A lone tryptophan, lying near a leucine and two glutamates, marks the site on Ypar30 from Pseudomonas alcaligenes that is approached here with a 65-residue minibinder. All structures and binding outcomes below are computed, and none comes from an assay.

Target sequence: MKVTPYIDILGAPFGALQEAVLTAFGAPMSERVNRLNQSELTYKDVTFRFSPQPEGKLIEATVCSEFFQIKGCNISPNHMREISFRELGFVVAKLDIDSFVAQGFIVSPKFGLAFDPNDECALTVFSRSELAEWQRLA

Starting binder: MPRSRRDELADPRYVEEQLARIKDPAIRERARRYLEQLGLNPDAPGDFTRSDVRLLIRHFLARVQ

Backbone model:
């Protein structure tokens, strides 16, 4: 799975309408509106999440892949789950010196990632518009 | 065949584990009440998914500052 920080997830650009993602990726495995009134499209290794209507823009995705690539770096969420939270913090800090801990998440503002080591789908990729919210969680 | 647990229904243990990640006990209890106000009974979460629990807690925390 390929992610371009703050730009796209598998070629789906942040800010894209749900219709554009449906056209590019086809029928999802499931579709719902969550309790925050955000539309969710679930595919095999990714759930795309859209801001509430009428805006309806791609703002984040949850990645369940065993393996993904960001800026030519290969990242293994499963491997990151196997180490302690403290060790994971050091691993992420090596990639992004501005990384921080926010209520059990390890967040990289450089890459627009939030890692939750206690979850099988350990990784959230978020748009730049969501960064301030993650910073407030710190 | 392994599958993602993100779409699984939350159970009471999962809800308590997620709340326990909040460091400040007073904020933790406010988060619990927030979930209850949205209809999530921590002892019987019903049709709330694990993803729902994480999203709602994150949403609450971003607003409590």
């Amino acid at each position: 799975m390929k992610v371009t920080p703050y730009i796209d997830i598998l070629g789906a650009p942040f800010g894209a309408l749900q219709e554009a993602v449906l056209t590019a990726f086809g029928a999802p495995m499931s579709e719902r509106v969550n309790r925050l009134n955000q539309s969710e499209l679930t595919y095999k290794d990714v759930t795309f999440r859209f801001s509430p209507q009428p805006e309806g823009k791609l703002i984040e995705a949850t990645v369940c892949s065993e393996f993904f690539q960001i800026k030519g770096c290969n990242i293994s969420p499963n491997h990151m789950r196997e180490i302690s939270f403290r060790e994971l913090g050091f691993v992420v800090a090596k990639l992004d010196i501005d990384s921080f801990v926010a209520q059990g998440f390890i967040v990289s503002p450089k890459f627009g990632l939030a890692f939750d080591p206690n979850d099988e789908c350990a990784l959230t990729v978020f748009s730049r518009s969501e960064l301030a919210e993650w910073q407030r969680l710190a | 065949m392994p599958r993602s647990r993100r779409d699984e229904l939350a159970d009471p243990r999962y809800v308590e584990e997620q709340l326990a990640r909040i460091k400040d006990p007073a904020i933790r209890e406010r988060a619990r009440r927030y979930l209850e106000q949205l209809g999530l009974n921590p002892d019987a979460p019903g049709d709330f998914t694990r993803s729902d629990v994480r999203l709602l807690i994150r949403h609450f925390l971003a607003r409590v500052q």

The binder meets the target mainly through helix 3. Each design mutates the parent sequence, the best binder so far, and replaces it only if predicted to be better.

## Design 1: Positions 4, 22 and 56

S4->G and I22->V alter loop residues with little or no target contact, while L56->R replaces a helix 3 leucine resting on target R35 and L36. Together they are predicted to weaken binding greatly. No reliable pose emerges, perhaps because the new arginine sits beside positively charged target R35.

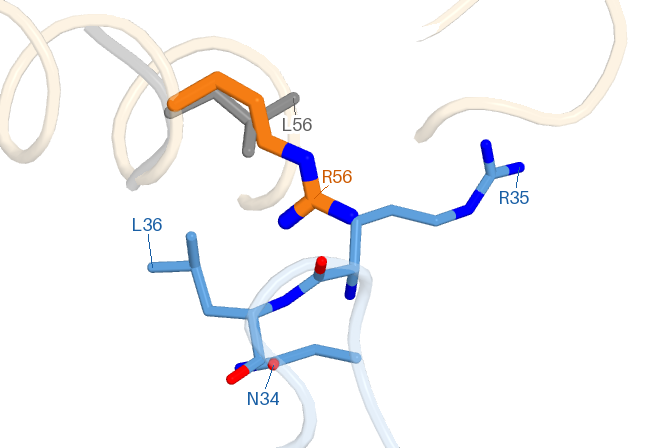
L56->R is overlaid on the parent pose, with the old side chain gray, the new orange, and target N34, R35 and L36 blue. Each close-up shows one of several predicted models, with close polar atoms joined by dashes; some don't hold up in repeat predictions, and the text doesn't count them.

## Design 2: Positions 6, 48 and 58

R6->K changes a loop residue against target T62, C64 and C121, and F48->W enlarges one against target R35. R58->S removes a helix 3 arginine that pairs with target E60 and lies on W134 and L137. This is a much poorer predicted binder, with no dependable pose. Serine probably cannot replace arginine's charge and reach, though any of the three may contribute.

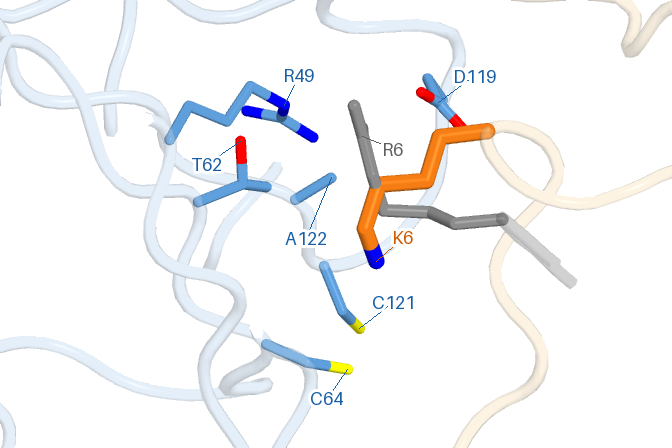
R6->K is shown near target T62, C64 and C121.

## Design 3: Positions 6 and 48

R6->A trims the side chain on target T62, C64 and C121, and F48->L shrinks the one on target R35. The pair is expected to enhance affinity and is carried forward. A6 only grazes target E120, while L48 stays on target R35. The pose shifts, adding a backbone hydrogen bond from binder L38 to target R35, which may explain the gain.

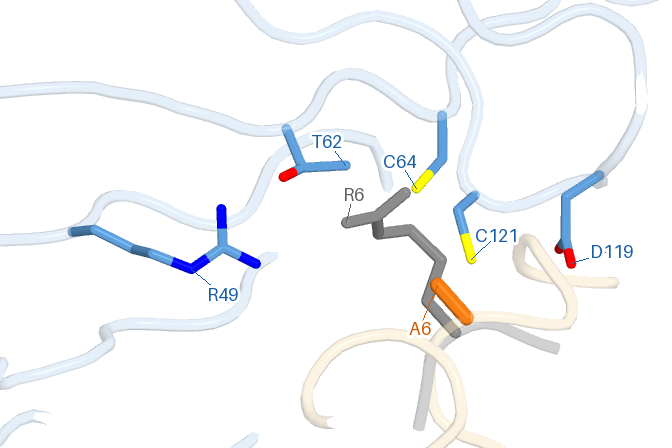
R6->A appears with target R49, T62, C64 and C121.

## Design 4: Positions 3 and 5

R3->W replaces a loop arginine hydrogen-bonded to target T47 and the Y43 backbone, and R5->F replaces one lying on target E120. By the model, the variant is less likely to bind. Its placement is uncertain, and aromatic rings may suit these polar partners poorly.

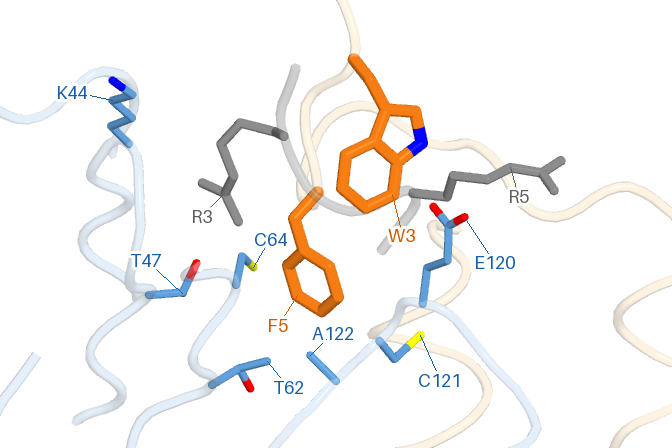
R3->W and R5->F are overlaid on the parent pose near target T47 and E120.

## Design 5: Positions 55 and 63

In helix 3, L55->A shortens a residue touching target L36, and R63->A removes the salt-bridge partner of target E133. The mutations are predicted to destabilize the complex severely. No clear pose remains, and lost nonpolar packing, lost charge pairing or both could be responsible.

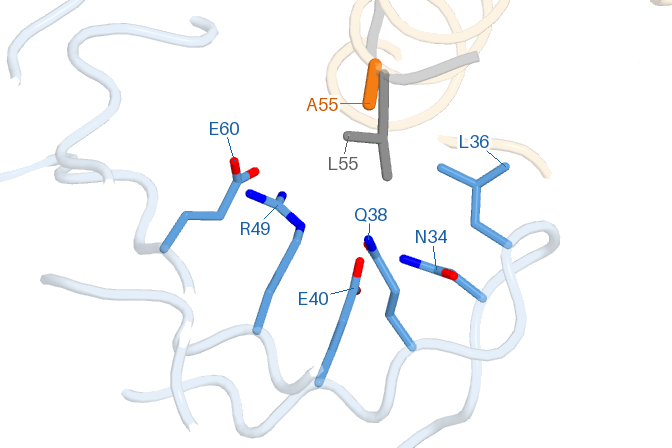
L55->A is overlaid on the parent pose beside target L36 and R49.

## Design 6: Positions 6 and 61

A6->R restores arginine where alanine grazes target E120, and L61->V shortens a helix 3 residue on target Q103 and L137. The result is a better predicted binder and becomes the parent sequence. R6 hydrogen-bonds to target T47 and touches C121, V61 keeps leucine's partners, and binder Q65 gains hydrogen bonds to the backbone of target R136 and L137. These additions may outweigh the loss of binder R63's salt bridge.

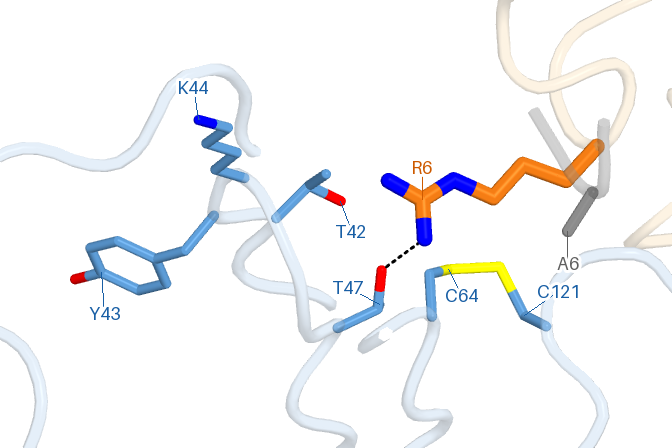
A6->R is drawn with target T47, C64 and C121.

## Design 7: Positions 38 and 43

L38->K changes the helix 2 residue whose backbone bonds to target R35, and D43->E lengthens a loop residue without steady contact. They are predicted to strengthen binding, and both are kept. The backbone bond persists and binder R6 reaches target T62, but the contacts offer little explanation.

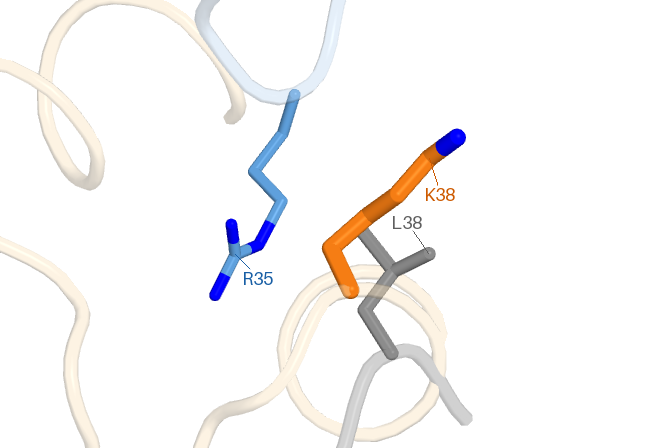
L38->K is shown beside target R35.

## Design 8: Positions 56 and 58

L56->E puts an acid where leucine meets target R35 and L36. R58->K replaces the arginine that now bridges target E60 and E133 across W134 and L137. Affinity is expected to fall sharply, and no pose is trustworthy. Burying glutamate may be costly even near an arginine, and lysine offers fewer hydrogen bonds than the group it replaces.

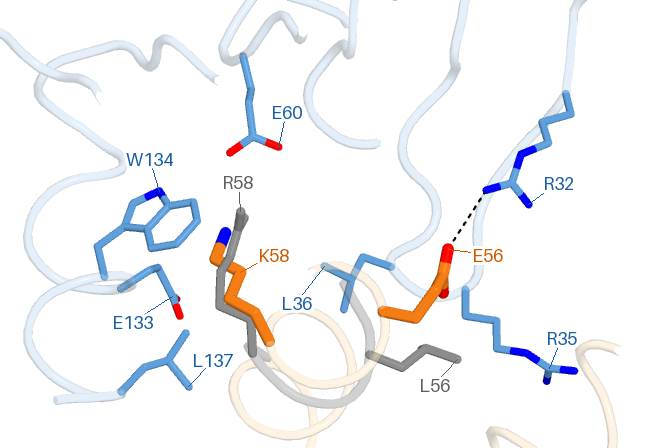
R58->K and L56->E appear among target R35, L36, E60, E133 and W134.

## Design 9: Positions 5, 38 and 58

R5->M alters a residue brushing target E120, K38->R one backbone-bonded to target R35, and R58->A the bridge between target E60 and E133. The model makes this design far less likely to bind. It finds no settled pose, plausibly because alanine supplies neither salt bridges nor much packing.

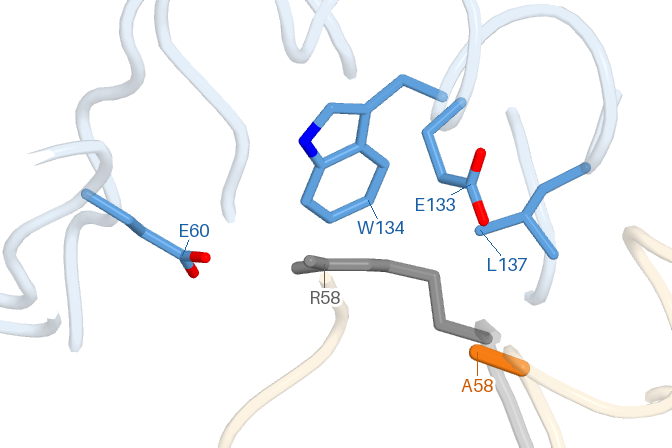
R58->A is shown with target E60, E133, W134 and L137.

## Design 10: Positions 5, 56 and 57

R5->F changes the light contact with target E120, L56->I reshapes the residue on target R35 and L36, and I57->W enlarges a helix 3 neighbor lacking steady contact. Predicted binding weakens greatly, leaving no reliable pose. Isoleucine may fit the patch poorly, or tryptophan may crowd the binder's own fold.

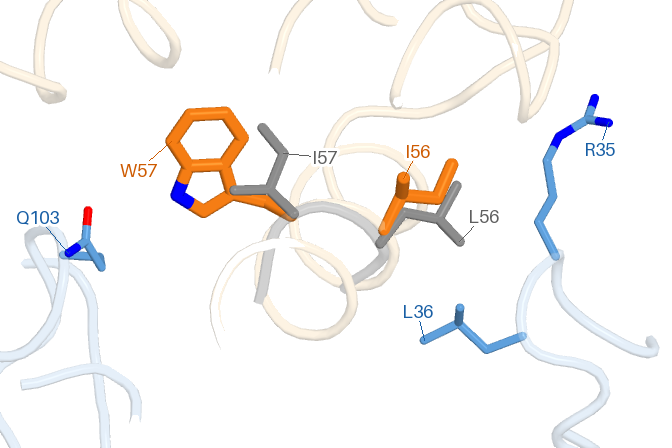
L56->I and I57->W are drawn near target R35, L36 and Q103.

## Design 11: Positions 52 and 58

D52->E lengthens a helix 3 acid paired with target R32 and close to E40. R58->Y replaces the arginine spanning target E60, E133, W134 and L137. The pair is expected to reduce affinity markedly. The pose is unresolved, but neutral tyrosine cannot form salt bridges, a possible cause.

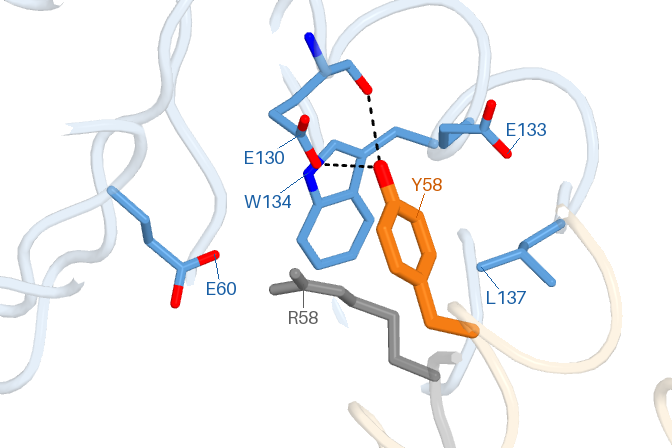
R58->Y appears beside target E60, E133 and W134.

## Design 12: Positions 55 and 58

L55->I changes a residue now only skimming target N34, L36, E40 and E60, and R58->K again replaces the partner of target E60 and E133. Predicted binding is essentially unchanged, so the parent sequence stays. I55 rests on target L36 and R49, while K58 keeps target E133, W134 and L137 but loses E60. Lysine seems tolerable here, which casts suspicion on L56->E in design 8.

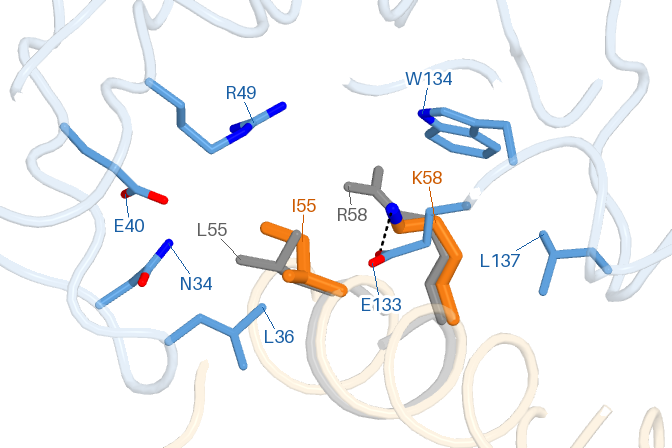
R58->K and L55->I are shown with target L36, R49, E133 and W134.

## Design 13: Positions 1, 21 and 37

M1->R changes the terminal residue on target E66, and Q37->E a helix 2 residue without steady contact. R21->L removes a helix 1 arginine that touches target Q103 and G104 and pairs with D116. The set is predicted to stabilize the complex and is carried forward. L21 lies against target Q103 and bonds to it through its own backbone. Binder R54 trades its salt bridge with target D119 for a bond to the Q103 backbone. This rearrangement may help, though no mutation is tested alone.

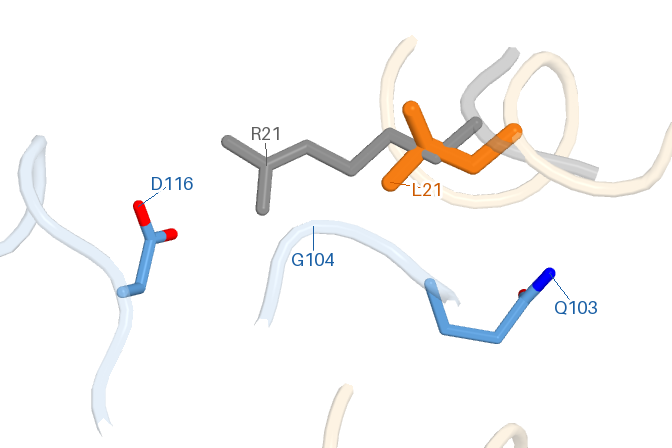
R21->L is drawn with target Q103, G104 and D116.

## Design 14: Positions 58 and 62

R58->M removes the charge between target E60 and E133, and A62->E enlarges a helix 3 residue against target E133 and R136. The variant is a poorer predicted binder. M58 still covers target W134 and L137 but makes no salt bridges, and E62 pairs with target R136 while approaching E133. Lost attraction and new repulsion probably outweigh the added pairing.

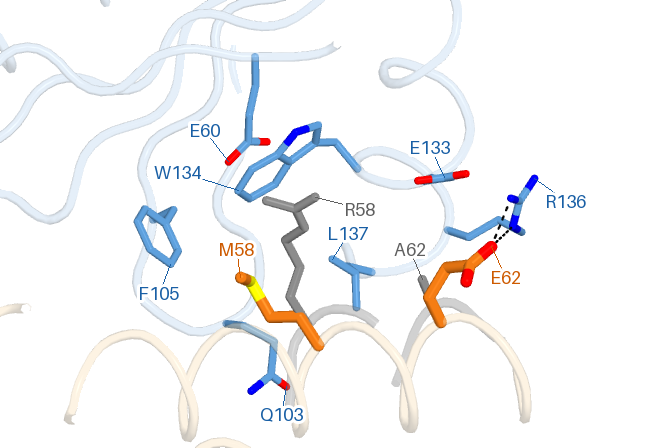
R58->M and A62->E appear among target E60, E133, W134 and R136.

## Design 15: Positions 4 and 52

S4->W replaces a serine now hydrogen-bonded to target D119, and D52->I removes the acid paired with target R32. A large loss of affinity is expected. No convincing pose appears, perhaps because two polar interactions give way to nonpolar bulk.

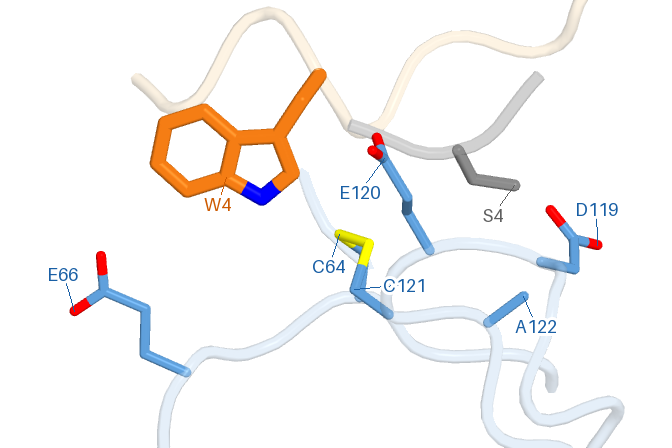
S4->W is overlaid on the parent pose near target D119 and E120.

## Design 16: Positions 21 and 22

L21->R restores arginine where leucine rests on target Q103, and I22->Y enlarges the loop residue grazing that glutamine. They are predicted to weaken binding substantially. Yet R21 regains target D116 and Y22 lies on target Q103. Binder S4 and R54 each lose a hydrogen bond, but the contacts do not explain so large a drop.

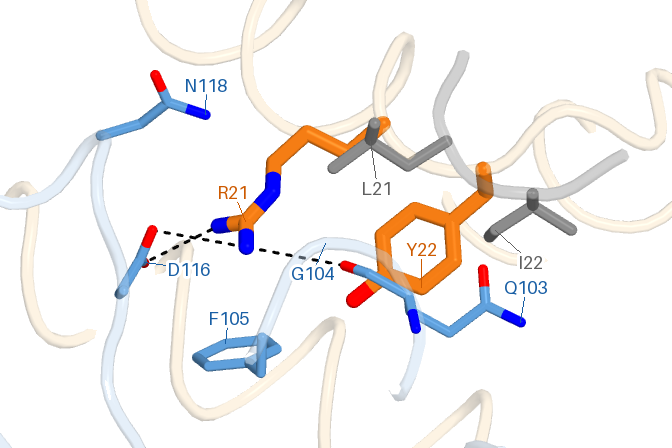
L21->R and I22->Y are shown with target Q103, F105 and D116.

## Design 17: Positions 6, 54 and 58

R6->M alters a residue near target R49 and T62, R54->V one engaging target Q103, F105 and D116, and R58->L the partner of target E60 and E133. The predicted complex is strongly destabilized and lacks a definite pose. Stripping salt bridges from helix 3 is a likely reason.

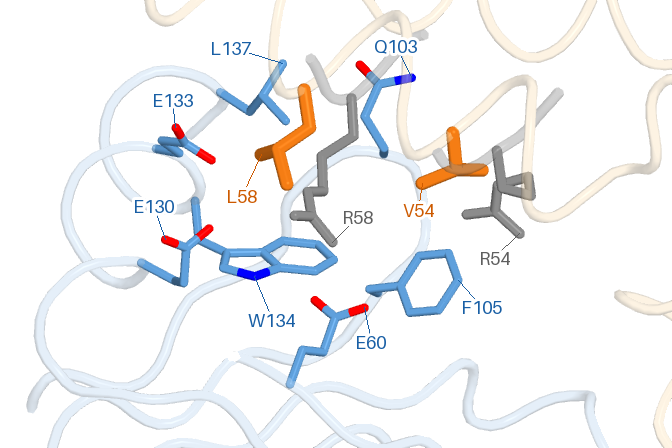
R58->L and R54->V are drawn near target E60, Q103, F105 and E133.

## Design 18: Positions 4, 47 and 48

S4->E replaces the serine bonded to target D119, while D47->N and L48->F change loop residues that respectively brush and rest on target R35. This design is less likely to bind, by the model. N47 and F48 both engage target R35, but E4 has no steady partner, perhaps repelled by target D119. Binder L21 and K38 also lose their backbone bonds, and R58 its bridge to target E133.

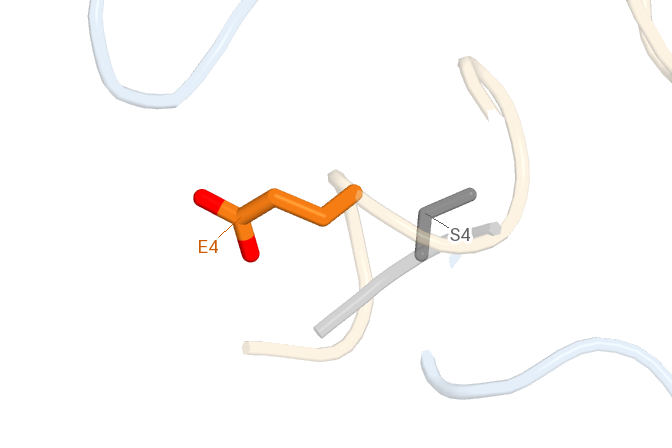
S4->E is shown with the parent overlaid on the new pose and no target residue close enough to draw.

## What the target asks of a binder

Design 13 is the best overall, a far better predicted binder than the start, with a confidently modelled interface. It carries M1->R, R21->L, Q37->E, L38->K, D43->E, F48->L and L61->V.

Final binder: RPRSRRDELADPRYVEEQLALIKDPAIRERARRYLEEKGLNPEAPGDLTRSDVRLLIRHFVARVQ

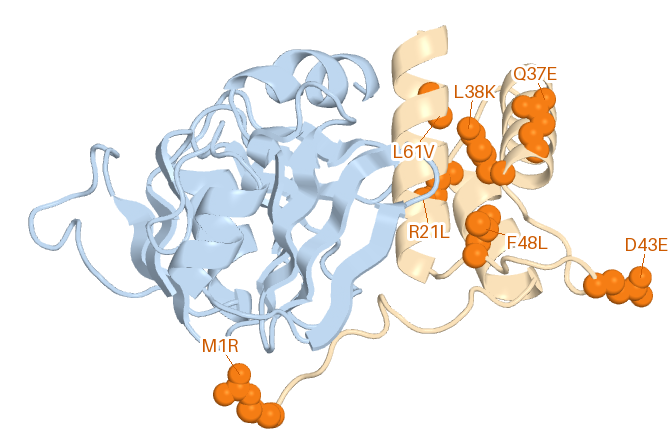
The final complex shows the target in pale blue and the binder in pale orange, with side chains that differ from the start as orange spheres.

The predictions favor an interface carried by helix 3, although combined mutations make each preference an inference. Binder position 58 suits a long, positive side chain that covers target W134 and L137 while reaching E133 and, with arginine, E60. Binder D52 complements target R32, and binder R54 complements target D116.

Aliphatic side chains are favored at binder positions 48, 55 and 56 on the target's R35 and L36 patch, with leucine preferred at 56, and at positions 21 and 61 against target Q103. Small residues suit binder positions 4 and 62: serine beside target D119 and alanine beside target E133.

The predictions argue against a neutral residue at binder position 58, a charge at 56, alanine at 55, acids at 4 or 62, and aromatics at 3 to 5. Every design containing one of these is a poorer predicted binder than its parent sequence.